Student: What is the leucine that this nanobody gathers so many side chains around?

Tutor: It lies in a loop of the target, a bacterial DUF4926 domain-containing protein, beside a hydrophobic strand. All structures and outcomes here are computed, and none comes from an assay.

Student: The target sequence is MKKIKELDTVALLKNIPKKNLSKGQVGTVVEKLDSNTFEIEFSNAKGETILTIPVKKRDLILLRFEPVSA

The starting nanobody is QVQLQESGGGLVQAGGSLRLSCAASGSTFSIVGMGWYRQAPGKQRELVAVIIDGNTNYADSVKGRFTISRDNAKNTVYLQMDSLRPEDTAVYYCNAMALDDEIEYYWGQGTQVTVSS

A model of the two together, with the target as the first chain:
Amino acid sequence: MKKIKELDTVALLKNIPKKNLSKGQVGTVVEKLDSNTFEIEFSNAKGETILTIPVKKRDLILLRFEPVSA
Amino acid sequence: QVQLQESGGGLVQAGGSLRLSCAASGSTFSIVGMGWYRQAPGKQRELVAVIIDGNTNYADSVKGRFTISRDNAKNTVYLQMDSLRPEDTAVYYCNAMALDDEIEYYWGQGTQVTVSS
């Protein structure tokens, strides 16, 4: 299981209605803020940045995996 | 514990279509999302498409050509691949993301898709 790092692709595990974000929405990790919090950039379908917000690790799914070298 | 079984791969000519299927069994109501990844020879495994709670997302390289869908009653995810190109040639892996205390990632063994020019 890989740790979440900068530039990883992630998806939201919960709705954030005040920000118009829903479970399953995909974003990019901008930076690690602390051991359990990451700054995530969410974009619309056109690739335009909607917003960048801190999100807890437990509310994210890592979608990008590097292959394990054999 | 989640087991994944892929099917639908094969050889197809450029411009053709294939439909991949992946059936999940085991502890399936813990699954929060399913997806497809691919790995071409000499390249890293890349995300192709993912579906989480009805929300779909695609790699830029496949947008408009590939469609992911899920049959929740059958715990099966599909990848409809249209307008196939030789660069789509890869082993395609089904992925399931299950939430227990933590997110657990499950993988199929992969199915080969080969697109001839």
């Amino acid at each position: 299981m890989k740790k979440i790092k900068e530039l990883d692709t992630v998806a939201l595990l919960k709705n954030i209605p005040k920000k118009n974000l829903s479970k399953g929405q995909v974003g990019t990790v901008v930076e690690k803020l602390d051991s359990n919090t990451f700054e995530i950039e969410f974009s619309n379908a056109k690739g335009e940045t909607i917003l960048t917000i801190p999100v807890k690790k437990r509310d994210l799914i890592l979608l990008r995996f590097e292959p394990v070298s054999a | 514990q989640v087991q994944l079984q892929e099917s639908g791969g094969g050889l197809v000519q450029a411009g053709g279509s294939l439909r991949l299927s992946c059936a999940a069994s085991g502890s399936t109501f813990s699954i929060v999302g399913m997806g497809w990844y691919r790995q071409a020879p000499g390249k890293q495994r890349e995300l192709v498409a993912v579906i989480i709670d009805g929300n779909t997302n695609y790699a830029d390289s496949v947008k408009g050509r590939f469609t992911i869908s899920r049959d929740n009653a059958k715990n099966t995810v599909y990848l409809q691949m249209d307008s196939l190109r030789p660069e789509d040639t890869a082993v395609y892996y089904c992925n399931a993301m299950a939430l227990d205390d933590e997110i657990e990632y499950y993988w199929g063994q992969g199915t080969q898709v080969t697109v001839s020019s």

Numbering sequentially along each chain, how do they meet?

Tutor: That leucine is target Leu63, contacted by binder Tyr37, Leu47, Val50 and Met97. CDR2 lies along target Lys23 to Val26, while CDR3 reaches Leu13, Ile61, Leu62 and Phe65. Each round substitutes binder residues in the template, the best design so far.

Student: Round one changes Ile52 to Tyr and Tyr105 to Phe. What happens?

Tutor: Ile52, in CDR2, rests on target Gly24. Tyr105, in CDR3, contacts target Leu62 and Phe65 and hydrogen-bonds to the Leu62 backbone. The pair greatly underperforms in silico, with no reliable pose. Crowding at 52 or the missing hydroxyl at 105 could be responsible.

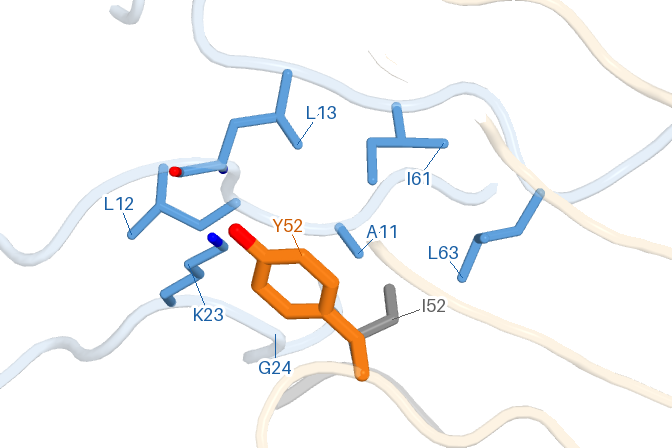
Ile52 to Tyr, overlaid on the template's pose near target Gly24, Ile61 and Leu63, with the old side chain gray, the new orange and target residues blue. In every panel, a dashed line is a polar contact in that particular model; some don't hold up in repeat predictions, and the text doesn't count them.

Student: What about Ile103 to Leu with Tyr105 to Phe?

Tutor: Ile103, in CDR3, sits against target Leu13 and Ile61, and Tyr105 has its bond to Leu62. Predicted affinity falls, and the pose is again uncertain. Both rounds remove that hydroxyl, making it a suspect, but neither isolates it.

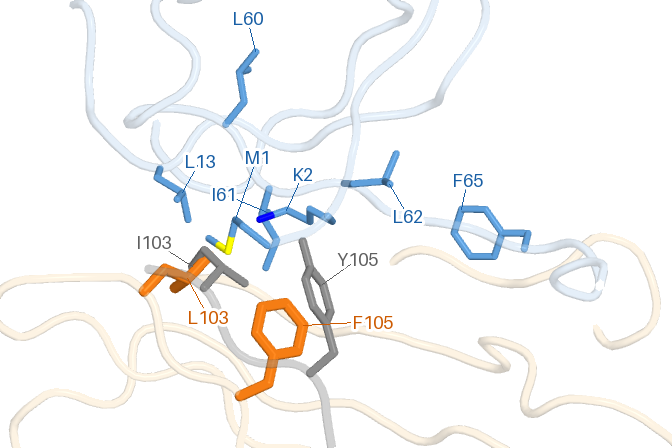
Ile103 to Leu and Tyr105 to Phe near target Leu13, Ile61, Leu62 and Phe65.

Student: And Asn55 to Thr?

Tutor: Asn55, in CDR2, hydrogen-bonds to the backbone of target Lys23 and touches Gly24. Predicted affinity is about level, so the template stays. Thr keeps both contacts, suggesting that another small polar residue can serve.

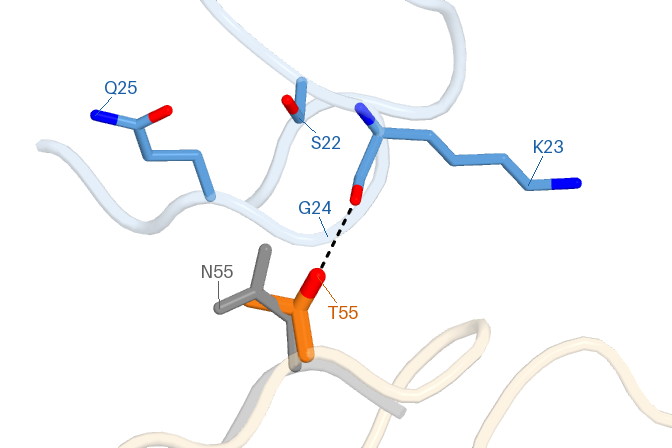
Asn55 to Thr beside target Lys23 and Gly24.

Student: How do Val32 to Phe and Val50 to Ile fare?

Tutor: Val32, in CDR1, grazes target Leu13 and Ile61, while Val50, in CDR2, meets Leu63. This variant is less likely to bind, by the model, and cannot be placed with confidence. Added bulk at either position may fit poorly.

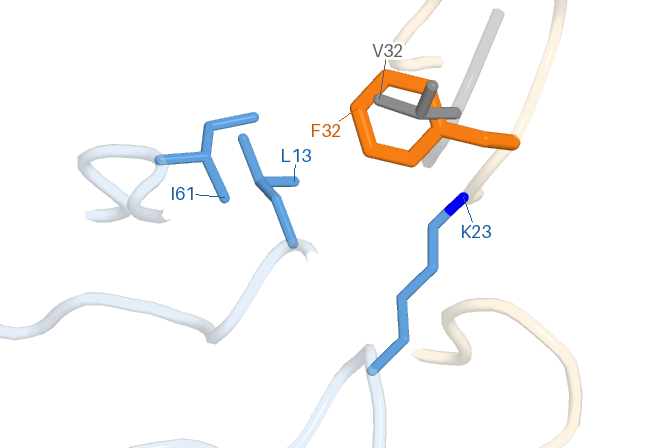
Val32 to Phe near target Leu13, Lys23 and Ile61.

Student: What comes of Asp53 to Tyr with Asn57 to His?

Tutor: Both are in CDR2. Asp53 touches target Lys23, and Asn57 touches Val26 and hydrogen-bonds to the Gly24 backbone. Together they are predicted to stabilize the complex greatly, and this becomes the template.

Tyr53 covers target Lys23 and Gly24, while His57 keeps Val26 without the hydrogen bond. Binder Ile52 gains Ile61 and Leu63, and Arg45 gains Phe65, though Val50 and Met97 slip off Leu63. A ring lying along the lysine's hydrocarbon stem and the exposed glycine plausibly helps, but this round cannot divide the credit.

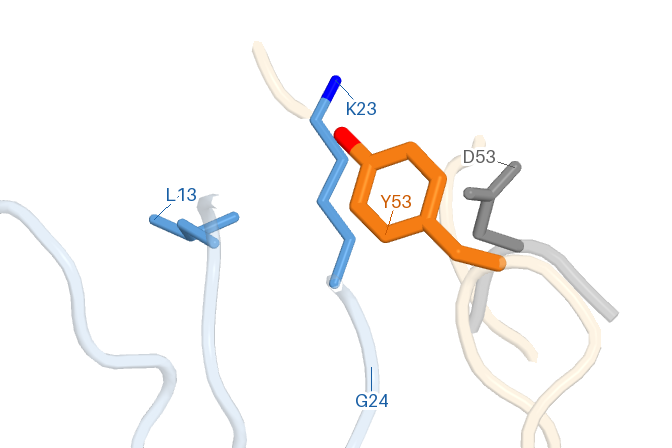
Asp53 to Tyr beside target Leu13, Lys23 and Gly24.

Student: Suppose we change Tyr53 to Gly and Ile103 to Val?

Tutor: Tyr53 covers target Lys23 and Gly24, and Ile103 bridges Leu13 and Ile61. The variant underperforms in silico. Gly53 hardly reaches Lys23, and Val103 keeps only Ile61. The lost packing probably outweighs gains elsewhere, including a hydrogen bond from binder Asn55 to target Ser22.

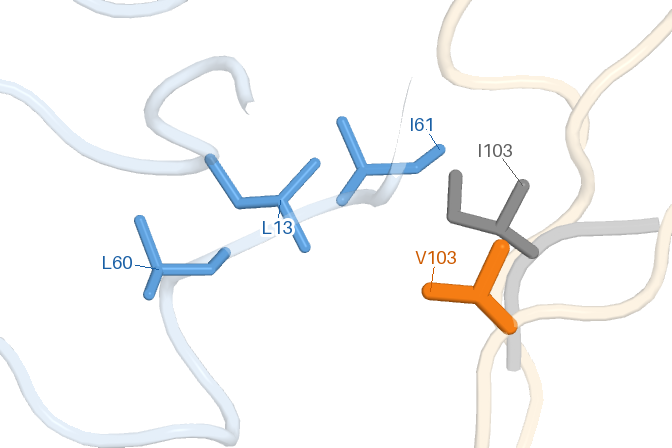
Ile103 to Val near target Leu13 and Ile61.

Student: And Val50 to Ile with Tyr53 to Trp?

Tutor: Val50 now only brushes target Leu63, while Tyr53 lies over Lys23 and Gly24. Predicted affinity falls. Binder Ile50 and Met97 both reach Leu63, and Trp53 keeps Lys23 but trades Gly24 for Leu13. The added contacts do not explain the decline; leaving Gly24 might, though either substitution could be the cause.

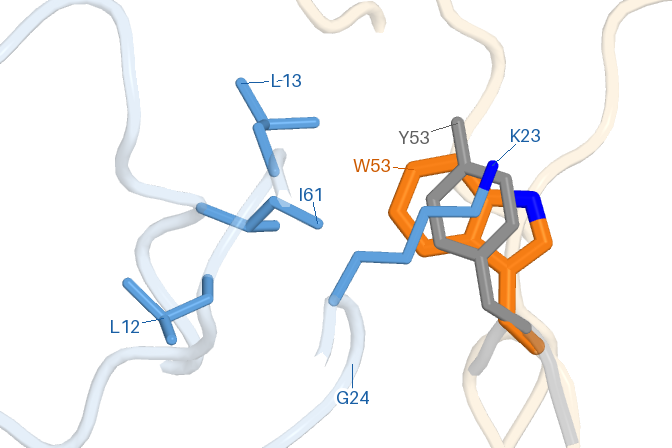
Tyr53 to Trp near target Leu13, Lys23 and Gly24.

Student: What does Ile52 to Val do?

Tutor: Ile52 touches target Gly24, Ile61 and Leu63. The variant roughly matches the template in silico and is not kept. Val52 contacts Ala11 and Gly24, while binder Val50 and Met97 return to Leu63, perhaps compensating for the shorter side chain.

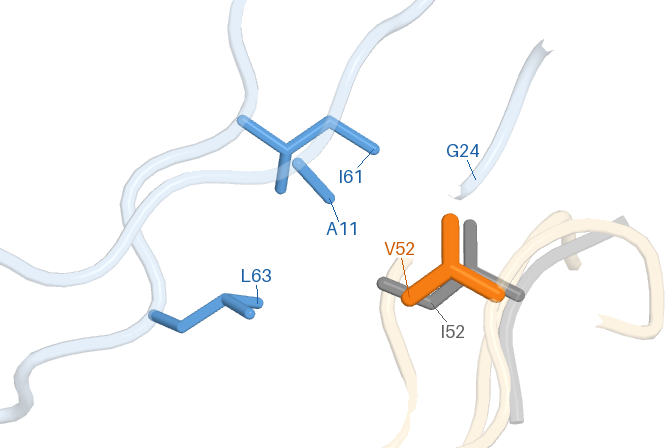
Ile52 to Val among target Ala11, Gly24, Ile61 and Leu63.

Student: How about Tyr105 to Asp?

Tutor: In this template, Tyr105 rests against target Lys2 and Leu62 and bonds to the Leu62 backbone. The substitution is predicted to destabilize the complex. Asp forms a salt bridge with Lys2 but loses Leu62, and binder Ile52 and Ile103 lose Ile61 and Leu13, respectively. The charge pair apparently cannot replace the packing and backbone bond.

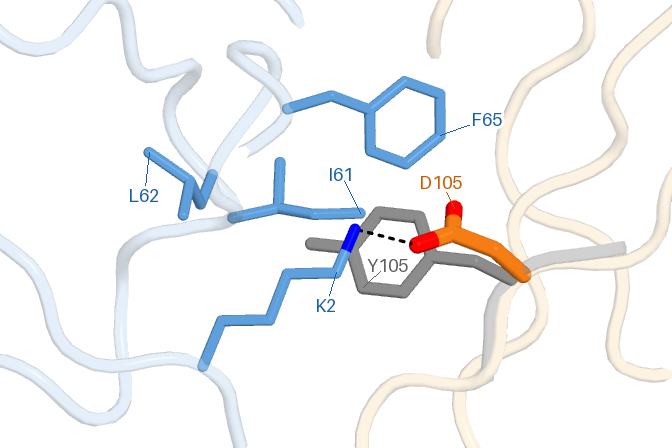
Tyr105 to Asp near target Lys2, Leu62 and Phe65.

Student: And His57 to Lys?

Tutor: His57 leans on target Val26. With Lys, the design is less likely to bind, by the model. Val26 is still contacted, so the contacts offer no explanation. A compact ring may suit that nonpolar surface better than a flexible, charged chain.

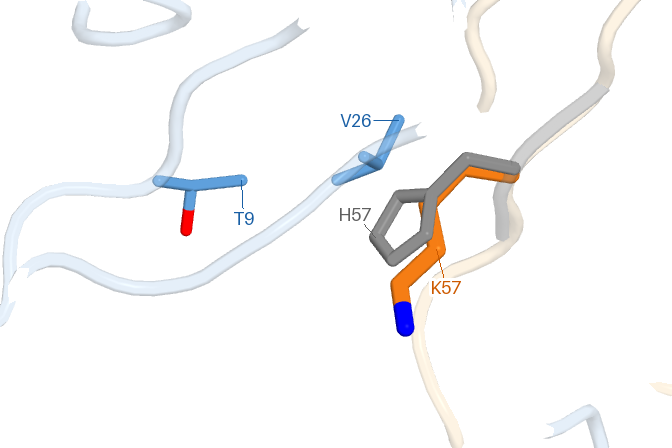
His57 to Lys near target Thr9 and Val26.

Student: What follows from Tyr53 to Gln with Tyr105 to Arg?

Tutor: Tyr53 covers target Lys23 and Gly24, and Tyr105 engages Lys2 and Leu62. Predicted affinity falls steeply. Gln53 keeps only Lys23. Arg105 retains the backbone bond to Leu62 but shifts its packing to Ile61. Losing either ring could matter, as could placing a positive charge near target Lys2.

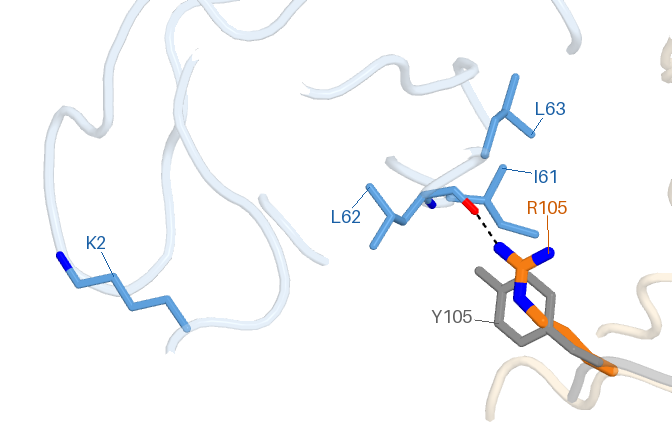
Tyr105 to Arg near target Lys2, Ile61 and Leu62.

Student: What about Ile52 to Gly?

Tutor: Ile52 spans target Gly24, Ile61 and Leu63. This variant underperforms by a wide margin in silico and yields no dependable pose. Since Val is tolerated, the position probably needs some hydrophobic filling, and glycine may also loosen the loop.

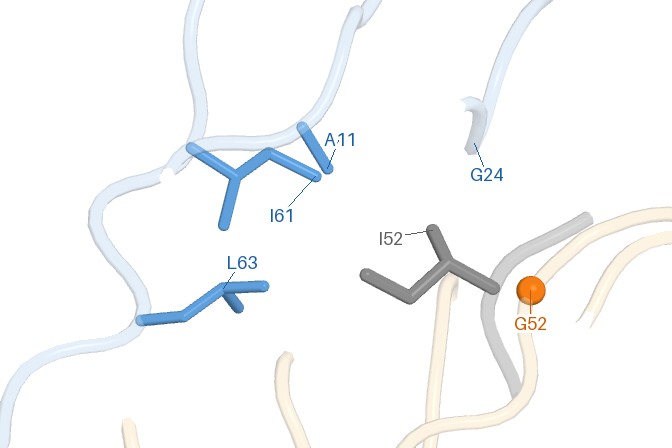
Ile52 to Gly, overlaid on the template's pose near target Gly24, Ile61 and Leu63.

Student: And Met97 to Phe?

Tutor: Met97, in CDR3, currently touches only target Ile61. The Phe variant outperforms in silico and becomes the template. Its ring contacts both Ile61 and Leu63, although binder Ile52 gives up Leu63. A broad, rigid side chain probably covers this hydrophobic patch better than flexible methionine.

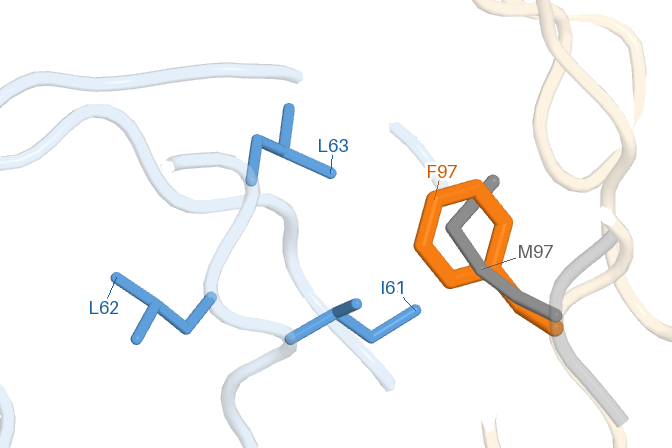
Met97 to Phe beside target Ile61, Leu62 and Leu63.

Student: How does Asn55 to Gly fare?

Tutor: Asn55 bonds to the backbone of target Lys23 and now touches both Gly24 and Gln25. The substitution is predicted to destabilize the complex severely. Gly only skims Gly24. Thr keeps the hydrogen bond and is tolerated, so that bond and the packing around it seem important.

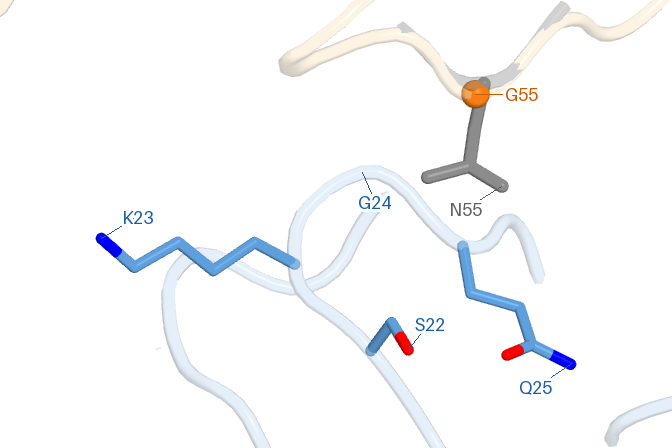
Asn55 to Gly beside target Lys23, Gly24 and Gln25.

Student: What happens with Glu102 to Trp?

Tutor: Glu102, in CDR3, has just a glancing contact with target Met1. Predicted affinity hardly moves, and the template stays. Trp finds no lasting contact with the target, so its large surface seems to go unused.

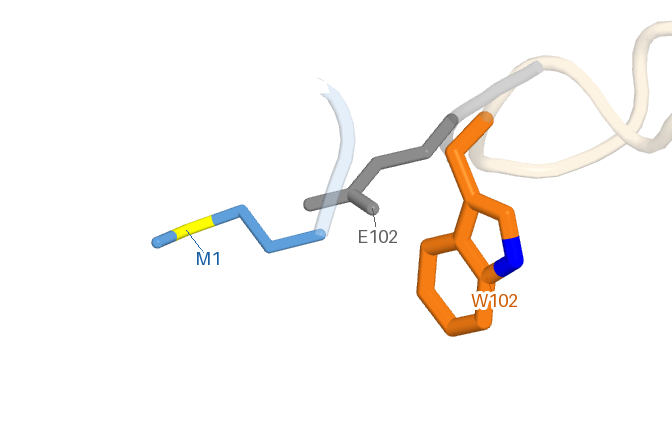
Glu102 to Trp near target Met1.

Student: And Glu102 to Gln?

Tutor: From that same marginal contact with target Met1, the design is about as likely to bind, by the model, and Glu remains. Gln also just brushes Met1, suggesting that the charge matters little here.

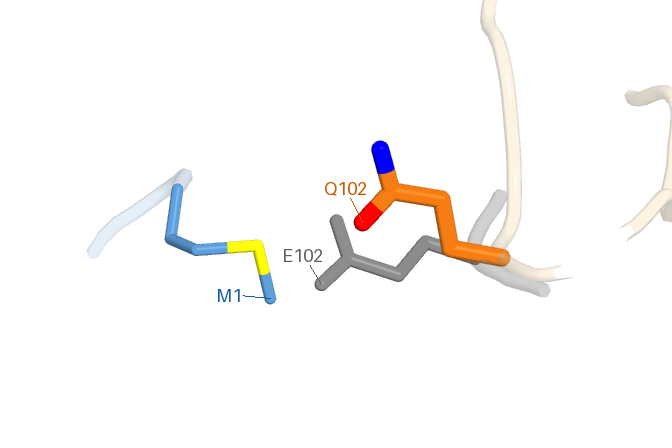
Glu102 to Gln near target Met1.

Student: What does Tyr53 to Glu do?

Tutor: Tyr53 lies across target Lys23 and Gly24. Predicted affinity falls sharply. Glu touches Lys23 without a salt bridge and leaves Gly24. Binder Ile52 loses Ile61 and Asn55 loses Gln25, though Val50 regains Leu63. This single substitution shows tyrosine's value over an acid, likely because its ring supplies coverage and steadies its neighbors.

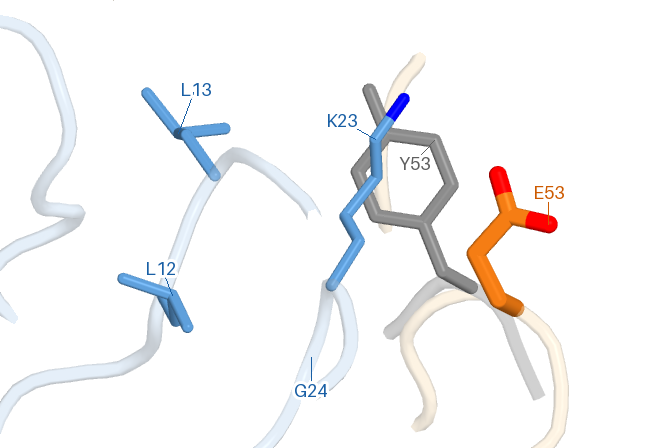
Tyr53 to Glu near target Leu13, Lys23 and Gly24.

Student: And Tyr53 to Ala with His57 to Thr?

Tutor: Tyr53 covers target Lys23 and Gly24, and His57 meets Val26. The pair is far less likely to bind, by the model. Ala53 keeps only Lys23, while Thr57 still touches Val26. Binder Asn55 gains a bond to Ser22 but loses Gln25, and Tyr105 loses Lys2. Reduced coverage is a plausible cause, though the two effects cannot be separated.

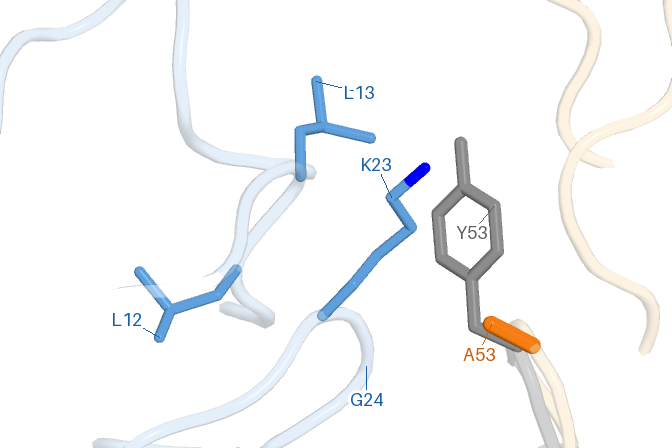
Tyr53 to Ala near target Leu13, Lys23 and Gly24.

Student: Which design is best overall?

Tutor: The one carrying Asp53 to Tyr, Asn57 to His and Met97 to Phe. It far outperforms the start in silico, with a confidently predicted interface.

Its sequence is QVQLQESGGGLVQAGGSLRLSCAASGSTFSIVGMGWYRQAPGKQRELVAVIIYGNTHYADSVKGRFTISRDNAKNTVYLQMDSLRPEDTAVYYCNAFALDDEIEYYWGQGTQVTVSS

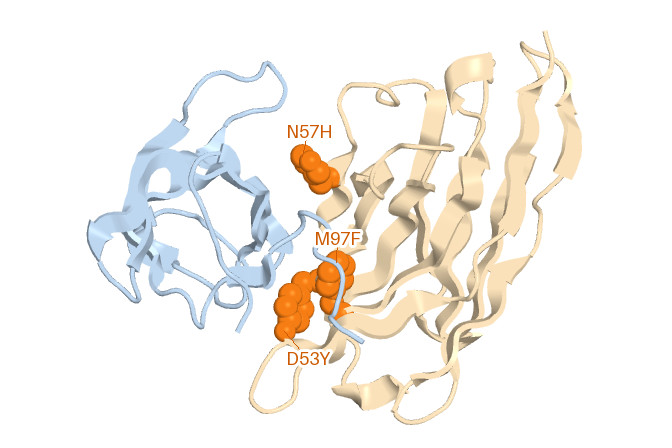
The whole final complex, with the target pale blue, the binder pale orange and side chains that differ from the start as orange spheres.

Student: So what does this target want from a binder?

Tutor: The predictions favor hydrophobic coverage of target Leu13, Ile61 and Leu63, with Phe at binder position 97, Ile at 103 and Ile or Val at 52. Binder framework residues Tyr37, Arg45, Leu47 and Trp107, never varied here, enclose target Leu63 and Phe65.

They also favor Tyr at 53 over target Lys23 and Gly24, and His at 57 against Val26. Hydrogen bonds run to the target's backbone, from Asn or Thr at 55 to Lys23, Tyr105 to Leu62, and Tyr37 to Leu63.

They disfavor glycine at 52 or 55, Lys at 57, and swapping either tyrosine at 53 or 105 for an acid, even with a target lysine close by. Extra bulk at 32 or 50 is doubtful, though seen only in pairs, and neither substitution at 102 offers a predicted gain.